User: The target is a Holliday junction resolvase from unclassified Elusimicrobiota, possibly just one domain of it, and the binder is a helical minibinder.

Target: MNNRSKGNVHEKKVADYLKGQGYLVERSFGKPGWIPGRGIVFCARDLFGAFDIVAIKQPNEVRFIQVTSGAVAVRRNKTFSVWPKAEVWEHLRAGVYRVHKADGSSEVLDVKAEQC

Starting binder: SEEKREKYRFLINAAEALIKQYRESVALIKAAGGSEEELEKARKIAKAAMMMINREIEKVEAEQ

Computed backbone of the complex, before any changes:
């Protein structure tokens, strides 16, 4: 299991959590890879390296989210330099994330507790 | 149908919210001394997200 596969697991978990919260969620990425019968399909995998997830909810919420399990300072810098209104979700442990904002604030979220 | 109209309204509101967030992001990038490269990346992000919203609109248009 490589870091890319681990990142995809947390990306999916965050996406599923947001769907449960009433968001229309688009993972901005097909993975680069294999579509049977079509060969290698180019997918718009990362919104130019910045985001894993776009989540939309009425009446006017649009959230751009990058999920990471390491190198938080580097990820914050890359993400917020091109989209300061974004969120960086740092995986801390099973079901627990720290949500970072560009202004330096953060909040810890337990997605298992929120599902109840 | 009323369901179809509500889906359209939702997606149009999402497009408007995206544009507002893009404008705010551009203002913040400029205030932070961001380069033309960061501004170009932000523009491409907004374009890609709008294309996703447009794709959802096309799905609604194909519904019965």
């Amino acid at each position: 299991m490589n870091n890319r596969s681990k990142g995809n697991v947390h990306e999916k978990k965050v996406a599923d959590y947001l769907k449960g919260q009433g968001y229309l969620v688009e993972r901005s990425f097909g993975k680069p890879g294999w579509i049977p019968g079509r060969g290698i399909v180019f997918c718009a995998r990362d919104l130019f390296g910045a985001f894993d997830i776009v989540a939309i909810k009425q009446p006017n919420e649009v959230r751009f989210i990058q999920v990471t399990s390491g190198a938080v300072a580097v990820r914050r810098n890359k993400t917020f330099s091109v989209w300061p209104k974004a969120e960086v979700w740092e995986h801390l442990r099973a079901g627990v994330y720290r949500v970072h904002k560009a202004d330096g604030s953060s909040e810890v979220l337990d997605v298992k507790a929120e599902q109840c | 149908s009323e369901e179809k109209r509500e889906k359209y309204r939702f997606l149009i509101n999402a497009a408007e919210a995206l544009i507002k967030q893009y404008r705010e992001s551009v203002a913040l990038i400029k205030a932070a001394g961001g380069s033309e490269e960061e501004l170009e990346k932000a523009r491409k992000i907004a374009k890609a997200a709008m294309m996703m919203i447009n794709r959802e609109i096309e799905k609604v248009e194909a519904e019965q």

What is the site like?

Reply: The target offers a hydrophobic patch including Val54, Ile56, Phe64, Val82 and Trp83, bordered by Glu26 and Lys85. Both binder helices lie against it. None of these binders has been made or assayed, so all structures and outcomes are predictions.

User: What does A17S+S25F+I29F do?

Reply: The calculation strongly disfavors it and finds no reliable pose. In helix 1, Ala17 meets target Asn60, Ser25 meets Trp83, and Ile29 meets Val82 and Pro84. The added rings may crowd that surface.

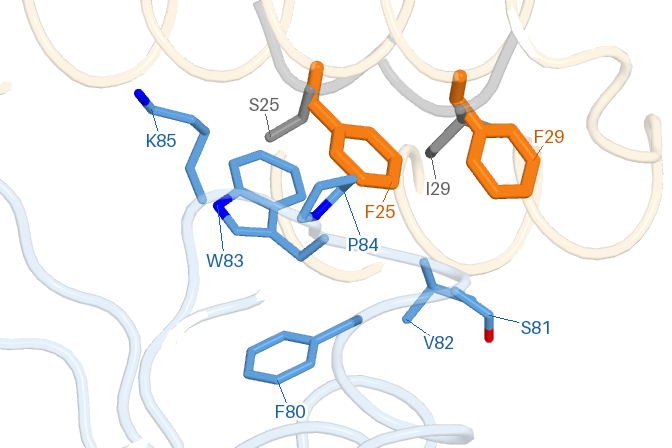
S25F and I29F overlaid on the earlier pose near target Val82 to Lys85, with old side chains gray, new ones orange and target residues blue. Each close-up shows one of several predicted models, with close polar atoms joined by dashes; only those that persist from model to model count as bonds in the text.

User: And E24T+K44R+M52R+E56D?

Reply: Affinity is expected to fall sharply, and the pose is uncertain. Threonine cannot keep binder Glu24's salt bridge to target Lys85, while arginine adds charge where Met52, in helix 2, lies against target Glu26. Either could matter.

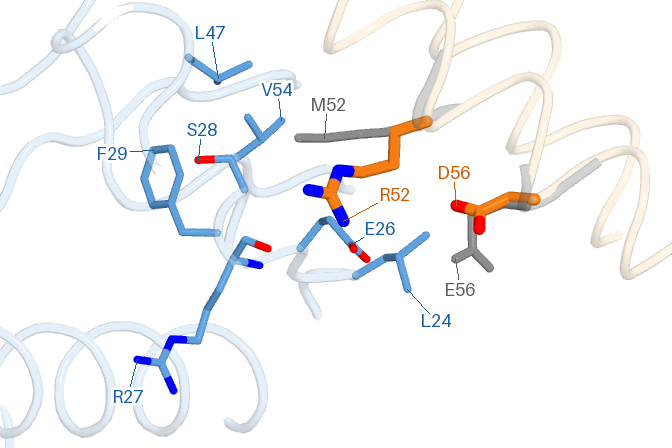
M52R and E56D overlaid on the earlier pose near target Leu24 and Glu26.

User: How about S25V+E38Q+K47R+A49V?

Reply: This step is favored by the calculation and becomes the current lead. Binder Val25 extends serine's Trp83 contact to target Pro84 and Lys85. In helix 2, Gln38 hydrogen-bonds to the target's Ser81 backbone, Val49 adds Val54 to its Phe64 contact, and Arg47 makes no lasting contact. Fuller packing and the new bond plausibly help, although binder Leu18 leaves Trp83.

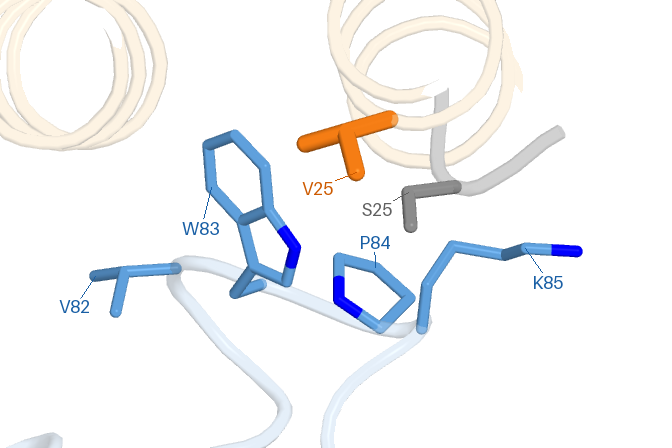
S25V beside target Trp83, Pro84 and Lys85.

User: What about L18R+Q38L+K44P+M52K?

Reply: It is heavily disfavored, with no dependable pose. Arginine puts charge where binder Leu18 rests on target Phe64, Leu38 cannot form glutamine's side-chain hydrogen bond, and proline may distort helix 2.

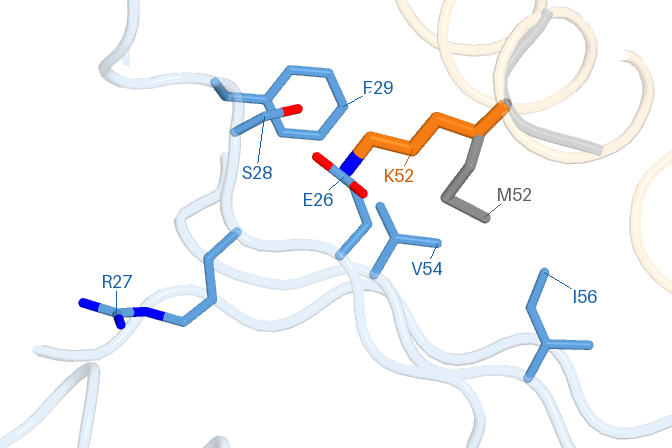
M52K overlaid on the earlier pose near target Glu26 and Ile56.

User: And N13I+L28P+A42E+I53Y?

Reply: A large drop in affinity is expected, again without a clear pose. Proline may disrupt helix 1 where Leu28 covers target Pro84 and Lys85. In helix 2, glutamate replaces a small side chain against target Trp83, and tyrosine adds bulk beside target Ile56.

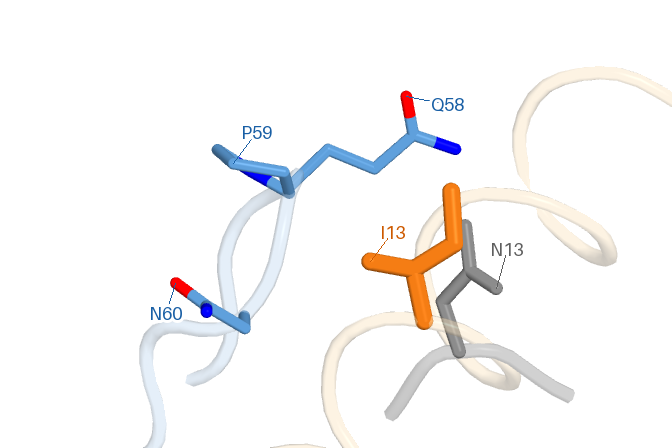
N13I overlaid on the earlier pose near target Gln58, Pro59 and Asn60.

User: What happens with Y22L+E24P?

Reply: The calculation disfavors it strongly. Binder Leu22 still touches target Trp83, as tyrosine does, but Pro24 meets Lys85 without a salt bridge. Gln38's hydrogen bond and Val25's contact with target Pro84 also go, perhaps because proline disturbs helix 1.

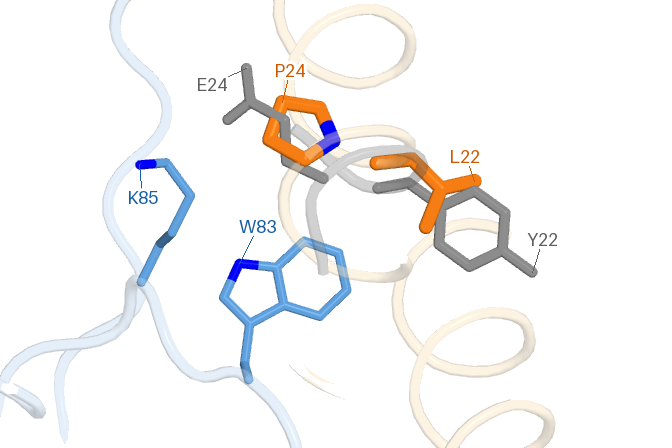
E24P and Y22L beside target Trp83 and Lys85.

User: How does E6Y+R9K+E24R+E56F fare?

Reply: It is expected to reduce affinity greatly. The pose shifts and the salt bridge disappears, with binder Arg24 possibly repelled by target Lys85. Tyr6 only grazes target Gln58, and Lys9 and Phe56 make no steady contact.

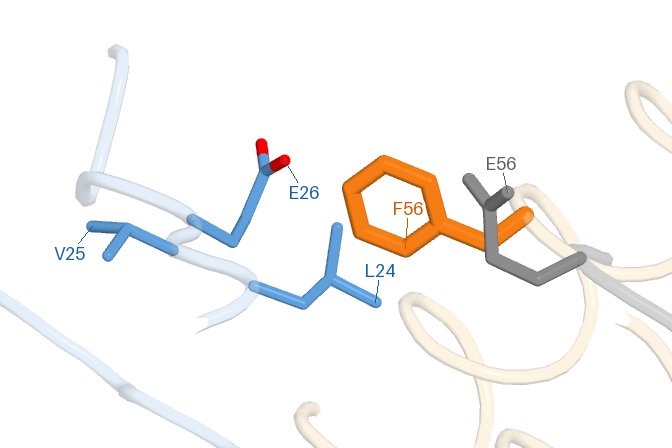
E56F near target Leu24, Val25 and Glu26.

User: And N13M+E24W+M52N?

Reply: This is strongly disfavored, and the binder has no settled placement. Tryptophan removes the charge paired with target Lys85. Asparagine, shorter and more polar than binder Met52, probably covers target Glu26 and Ile56 less well.

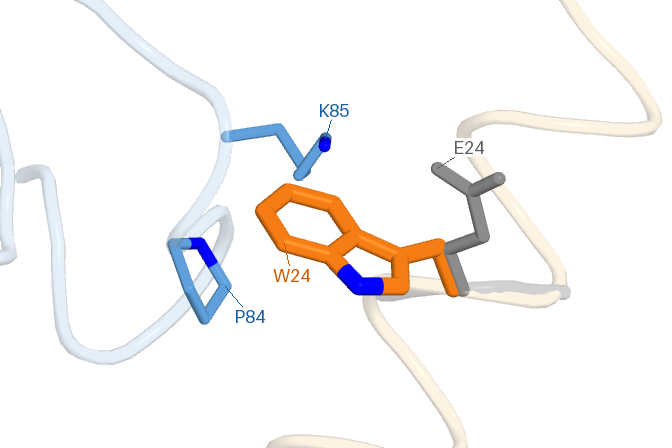
E24W overlaid on the earlier pose near target Pro84 and Lys85.

User: What does K41Y+A48H give?

Reply: Predicted affinity drops steeply, with no trustworthy pose. In helix 2, Lys41 lies on target Phe48 and Val82, and Ala48 on target Phe29. Rigid rings may fit poorly there.

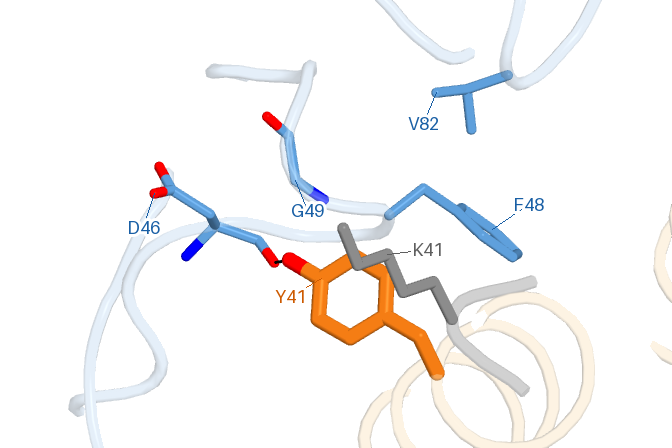
K41Y near target Phe48 and Val82.

User: How about K44M+V49A+E56H?

Reply: It is expected to enhance affinity and becomes the current lead. Binder Met44 packs against target Leu47, whereas lysine merely brushes Phe48. His56 turns a faint touch on target Leu24 into packing and hydrogen-bonds to Glu26, perhaps also relieving repulsion between glutamates. Ala49 keeps target Phe64 but gives up Val54, which binder Met52 picks up. No substitution can be credited alone.

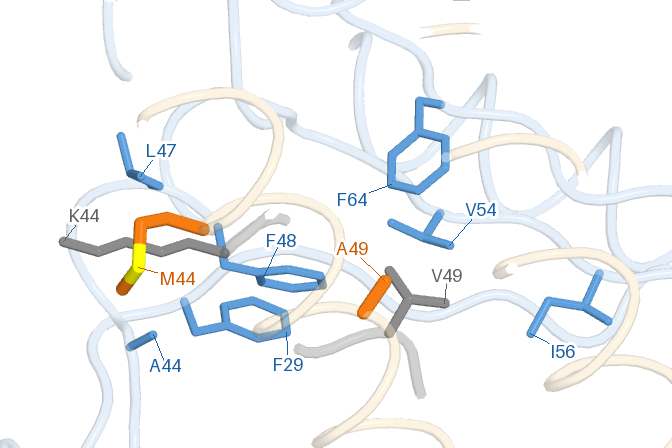
V49A and K44M near target Leu47, Phe48, Val54 and Phe64.

User: And Q21E+E24N+K41R?

Reply: The calculation weighs heavily against it. In helix 1, Gln21 hydrogen-bonds to target Trp83 and the Val62 backbone, and Glu21 loses both bonds. Asn24 forfeits the Lys85 salt bridge, while Arg41 keeps target Val82. The lost polar contacts are a likely cause.

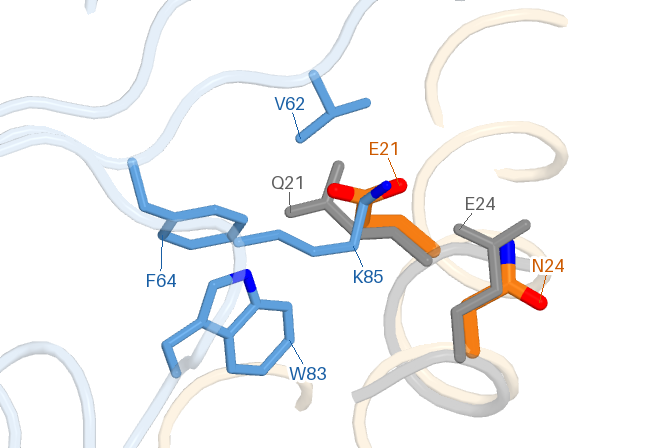
Q21E and E24N near target Val62, Trp83 and Lys85.

User: What about N13Y+Y22L+A46M+A49F?

Reply: It is strongly disfavored. Binder Phe49 reaches target Phe29, Phe51 and Val54 as well as Phe64, but Met46 loses alanine's contact with Trp83. Binder Ile29 and Lys41 leave target Val82, and Ile45 leaves Phe64, suggesting that added bulk pries neighbors away.

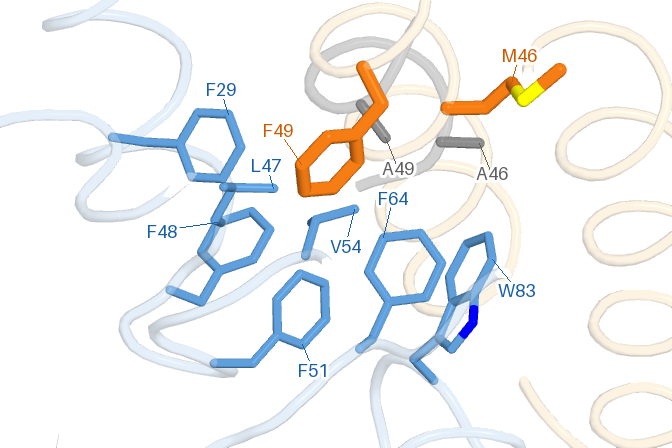
A49F and A46M near target Phe51, Phe64 and Trp83.

User: How does K20E+M51R do?

Reply: The calculation favors it, making it the current lead. Binder position 20, in helix 1, has no stable target contact before or after. In helix 2, Arg51 gives up methionine's contact with target Phe42, and Ile53 leaves target Ile56. The contacts do not explain the gain.

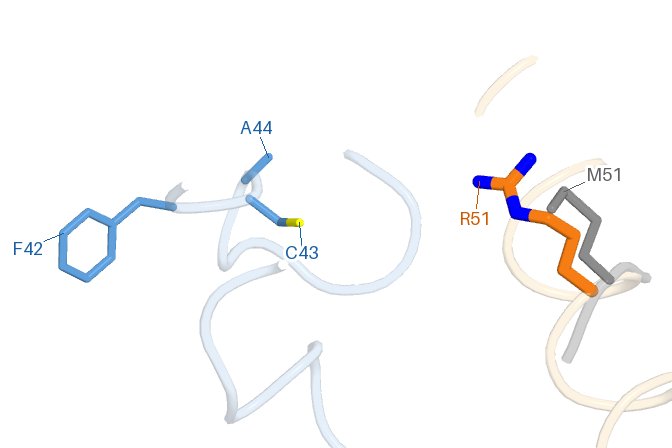
M51R near target Phe42, Cys43 and Ala44.

User: And A17D+I29Q+M52Q?

Reply: Much weaker binding is expected, and no reliable pose emerges. Each substitution makes a nonpolar binder contact polar: Ala17 against target Asn60, Ile29 against Val82 and Pro84, and Met52 against Glu26 and Val54. Burying polar groups may be costly.

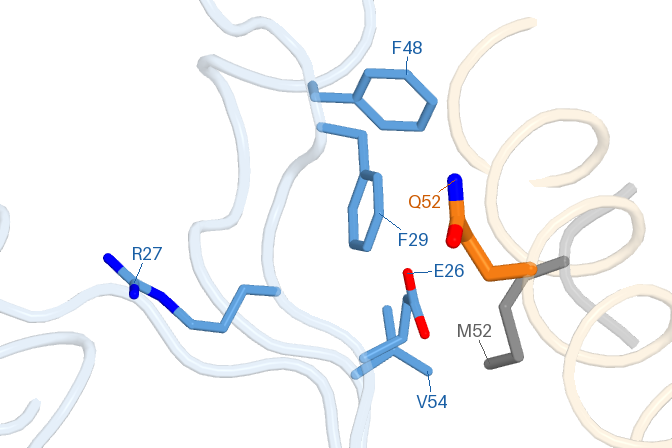
M52Q near target Glu26 and Val54.

User: What about F10Y+V25F+A49F+H56K?

Reply: It is heavily disfavored, leaving the pose unresolved. Tyrosine adds a hydroxyl where Phe10, in helix 1, nestles among target Leu24, Ile56, Lys57 and Gln58. Rings at binder positions 25 and 49 may again cause crowding.

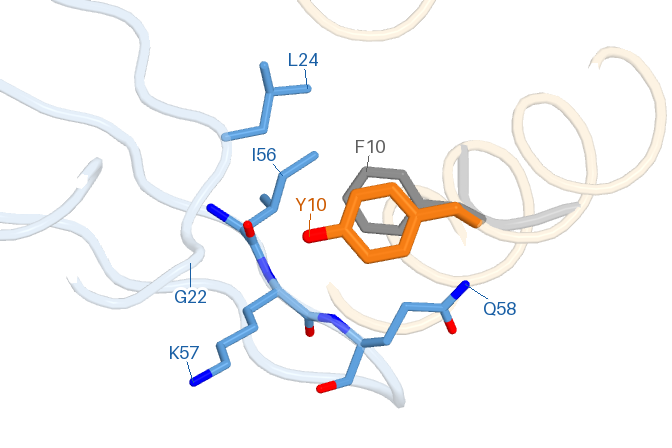
F10Y overlaid on the earlier pose near target Leu24, Ile56 and Gln58.

User: How about A17M+L18V+Q21E+A46N?

Reply: This is expected to reduce affinity markedly. Binder Met17 gains target Val62, but Val18 trades Phe64 for Val62, and Asn46 scarcely reaches Trp83. Glu21 keeps the Trp83 hydrogen bond yet loses the one to the Val62 backbone, probably because glutamate lacks glutamine's donor group.

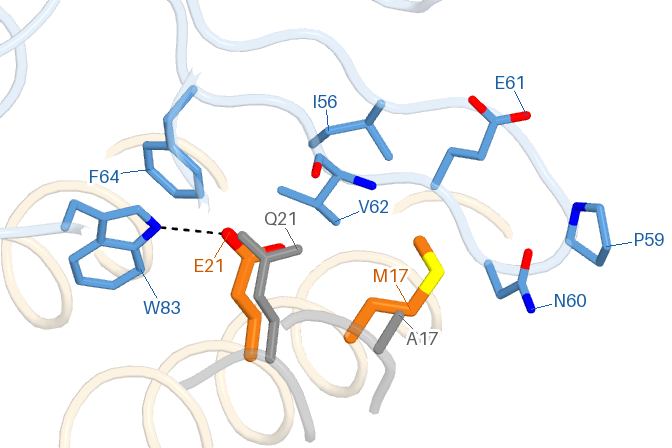
Q21E and A17M near target Asn60, Val62 and Trp83.

User: And V25S+Q38A?

Reply: The calculation strongly disfavors it. Binder Ser25 keeps target Trp83 but loses Pro84 and Lys85, and Ala38 cannot hydrogen-bond to the Ser81 backbone. This suggests that Val25, Gln38 or both matter, without separating them.

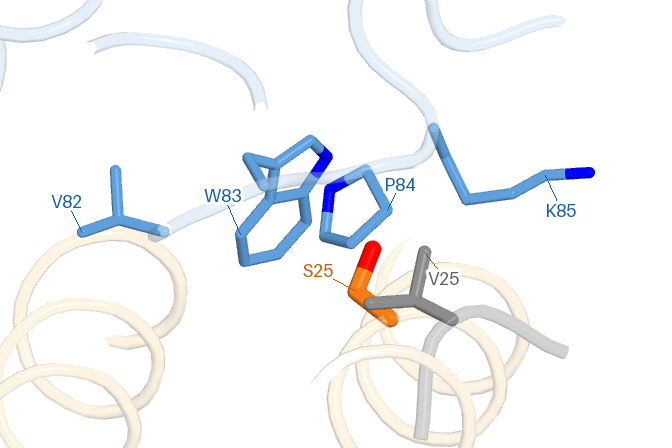
V25S beside target Trp83, Pro84 and Lys85.

User: Which design is best overall?

Reply: The current lead, carrying K20E+S25V+E38Q+K44M+K47R+M51R+E56H, is strongly favored over the start, and its interface is confidently predicted.

Final binder: SEEKREKYRFLINAAEALIEQYREVVALIKAAGGSEEQLEKARMIARAAMRMINRHIEKVEAEQ

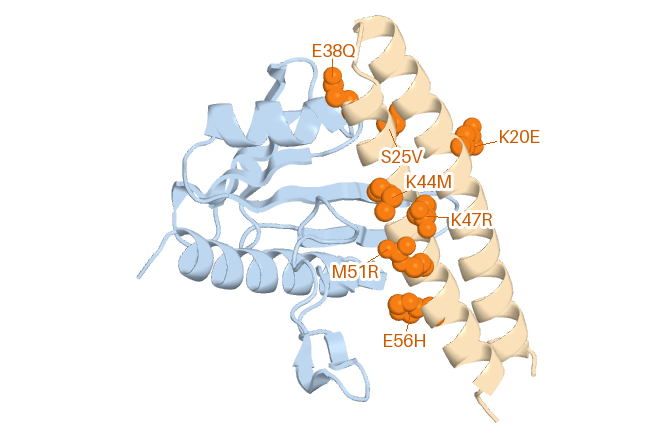
The final complex, target pale blue and binder pale orange, with side chains that differ from the start as orange spheres.

User: What does this target want from a binder?

Reply: The predictions favor close nonpolar packing. Binder Phe10 and Ala14 cover target Ile56, while Leu18, Ile45 and Ala49 cover Phe64. Tyr22, Val25, Leu28 and Ile29 pack along target Val82 to Lys85, with small Ala42 and Ala46 against Trp83. Binder Met52 reaches target Val54, and His56 meets Leu24.

The favored polar contacts are binder Gln21 with target Trp83 and the Val62 backbone, Glu24 with Lys85, and Gln38 with the Ser81 backbone.

The calculation disfavors designs with helix prolines, phenylalanine at binder position 25 or 49, polar replacements for Met52, or loss of Gln21 or Glu24. Every step combines substitutions, so these individual preferences remain inferences.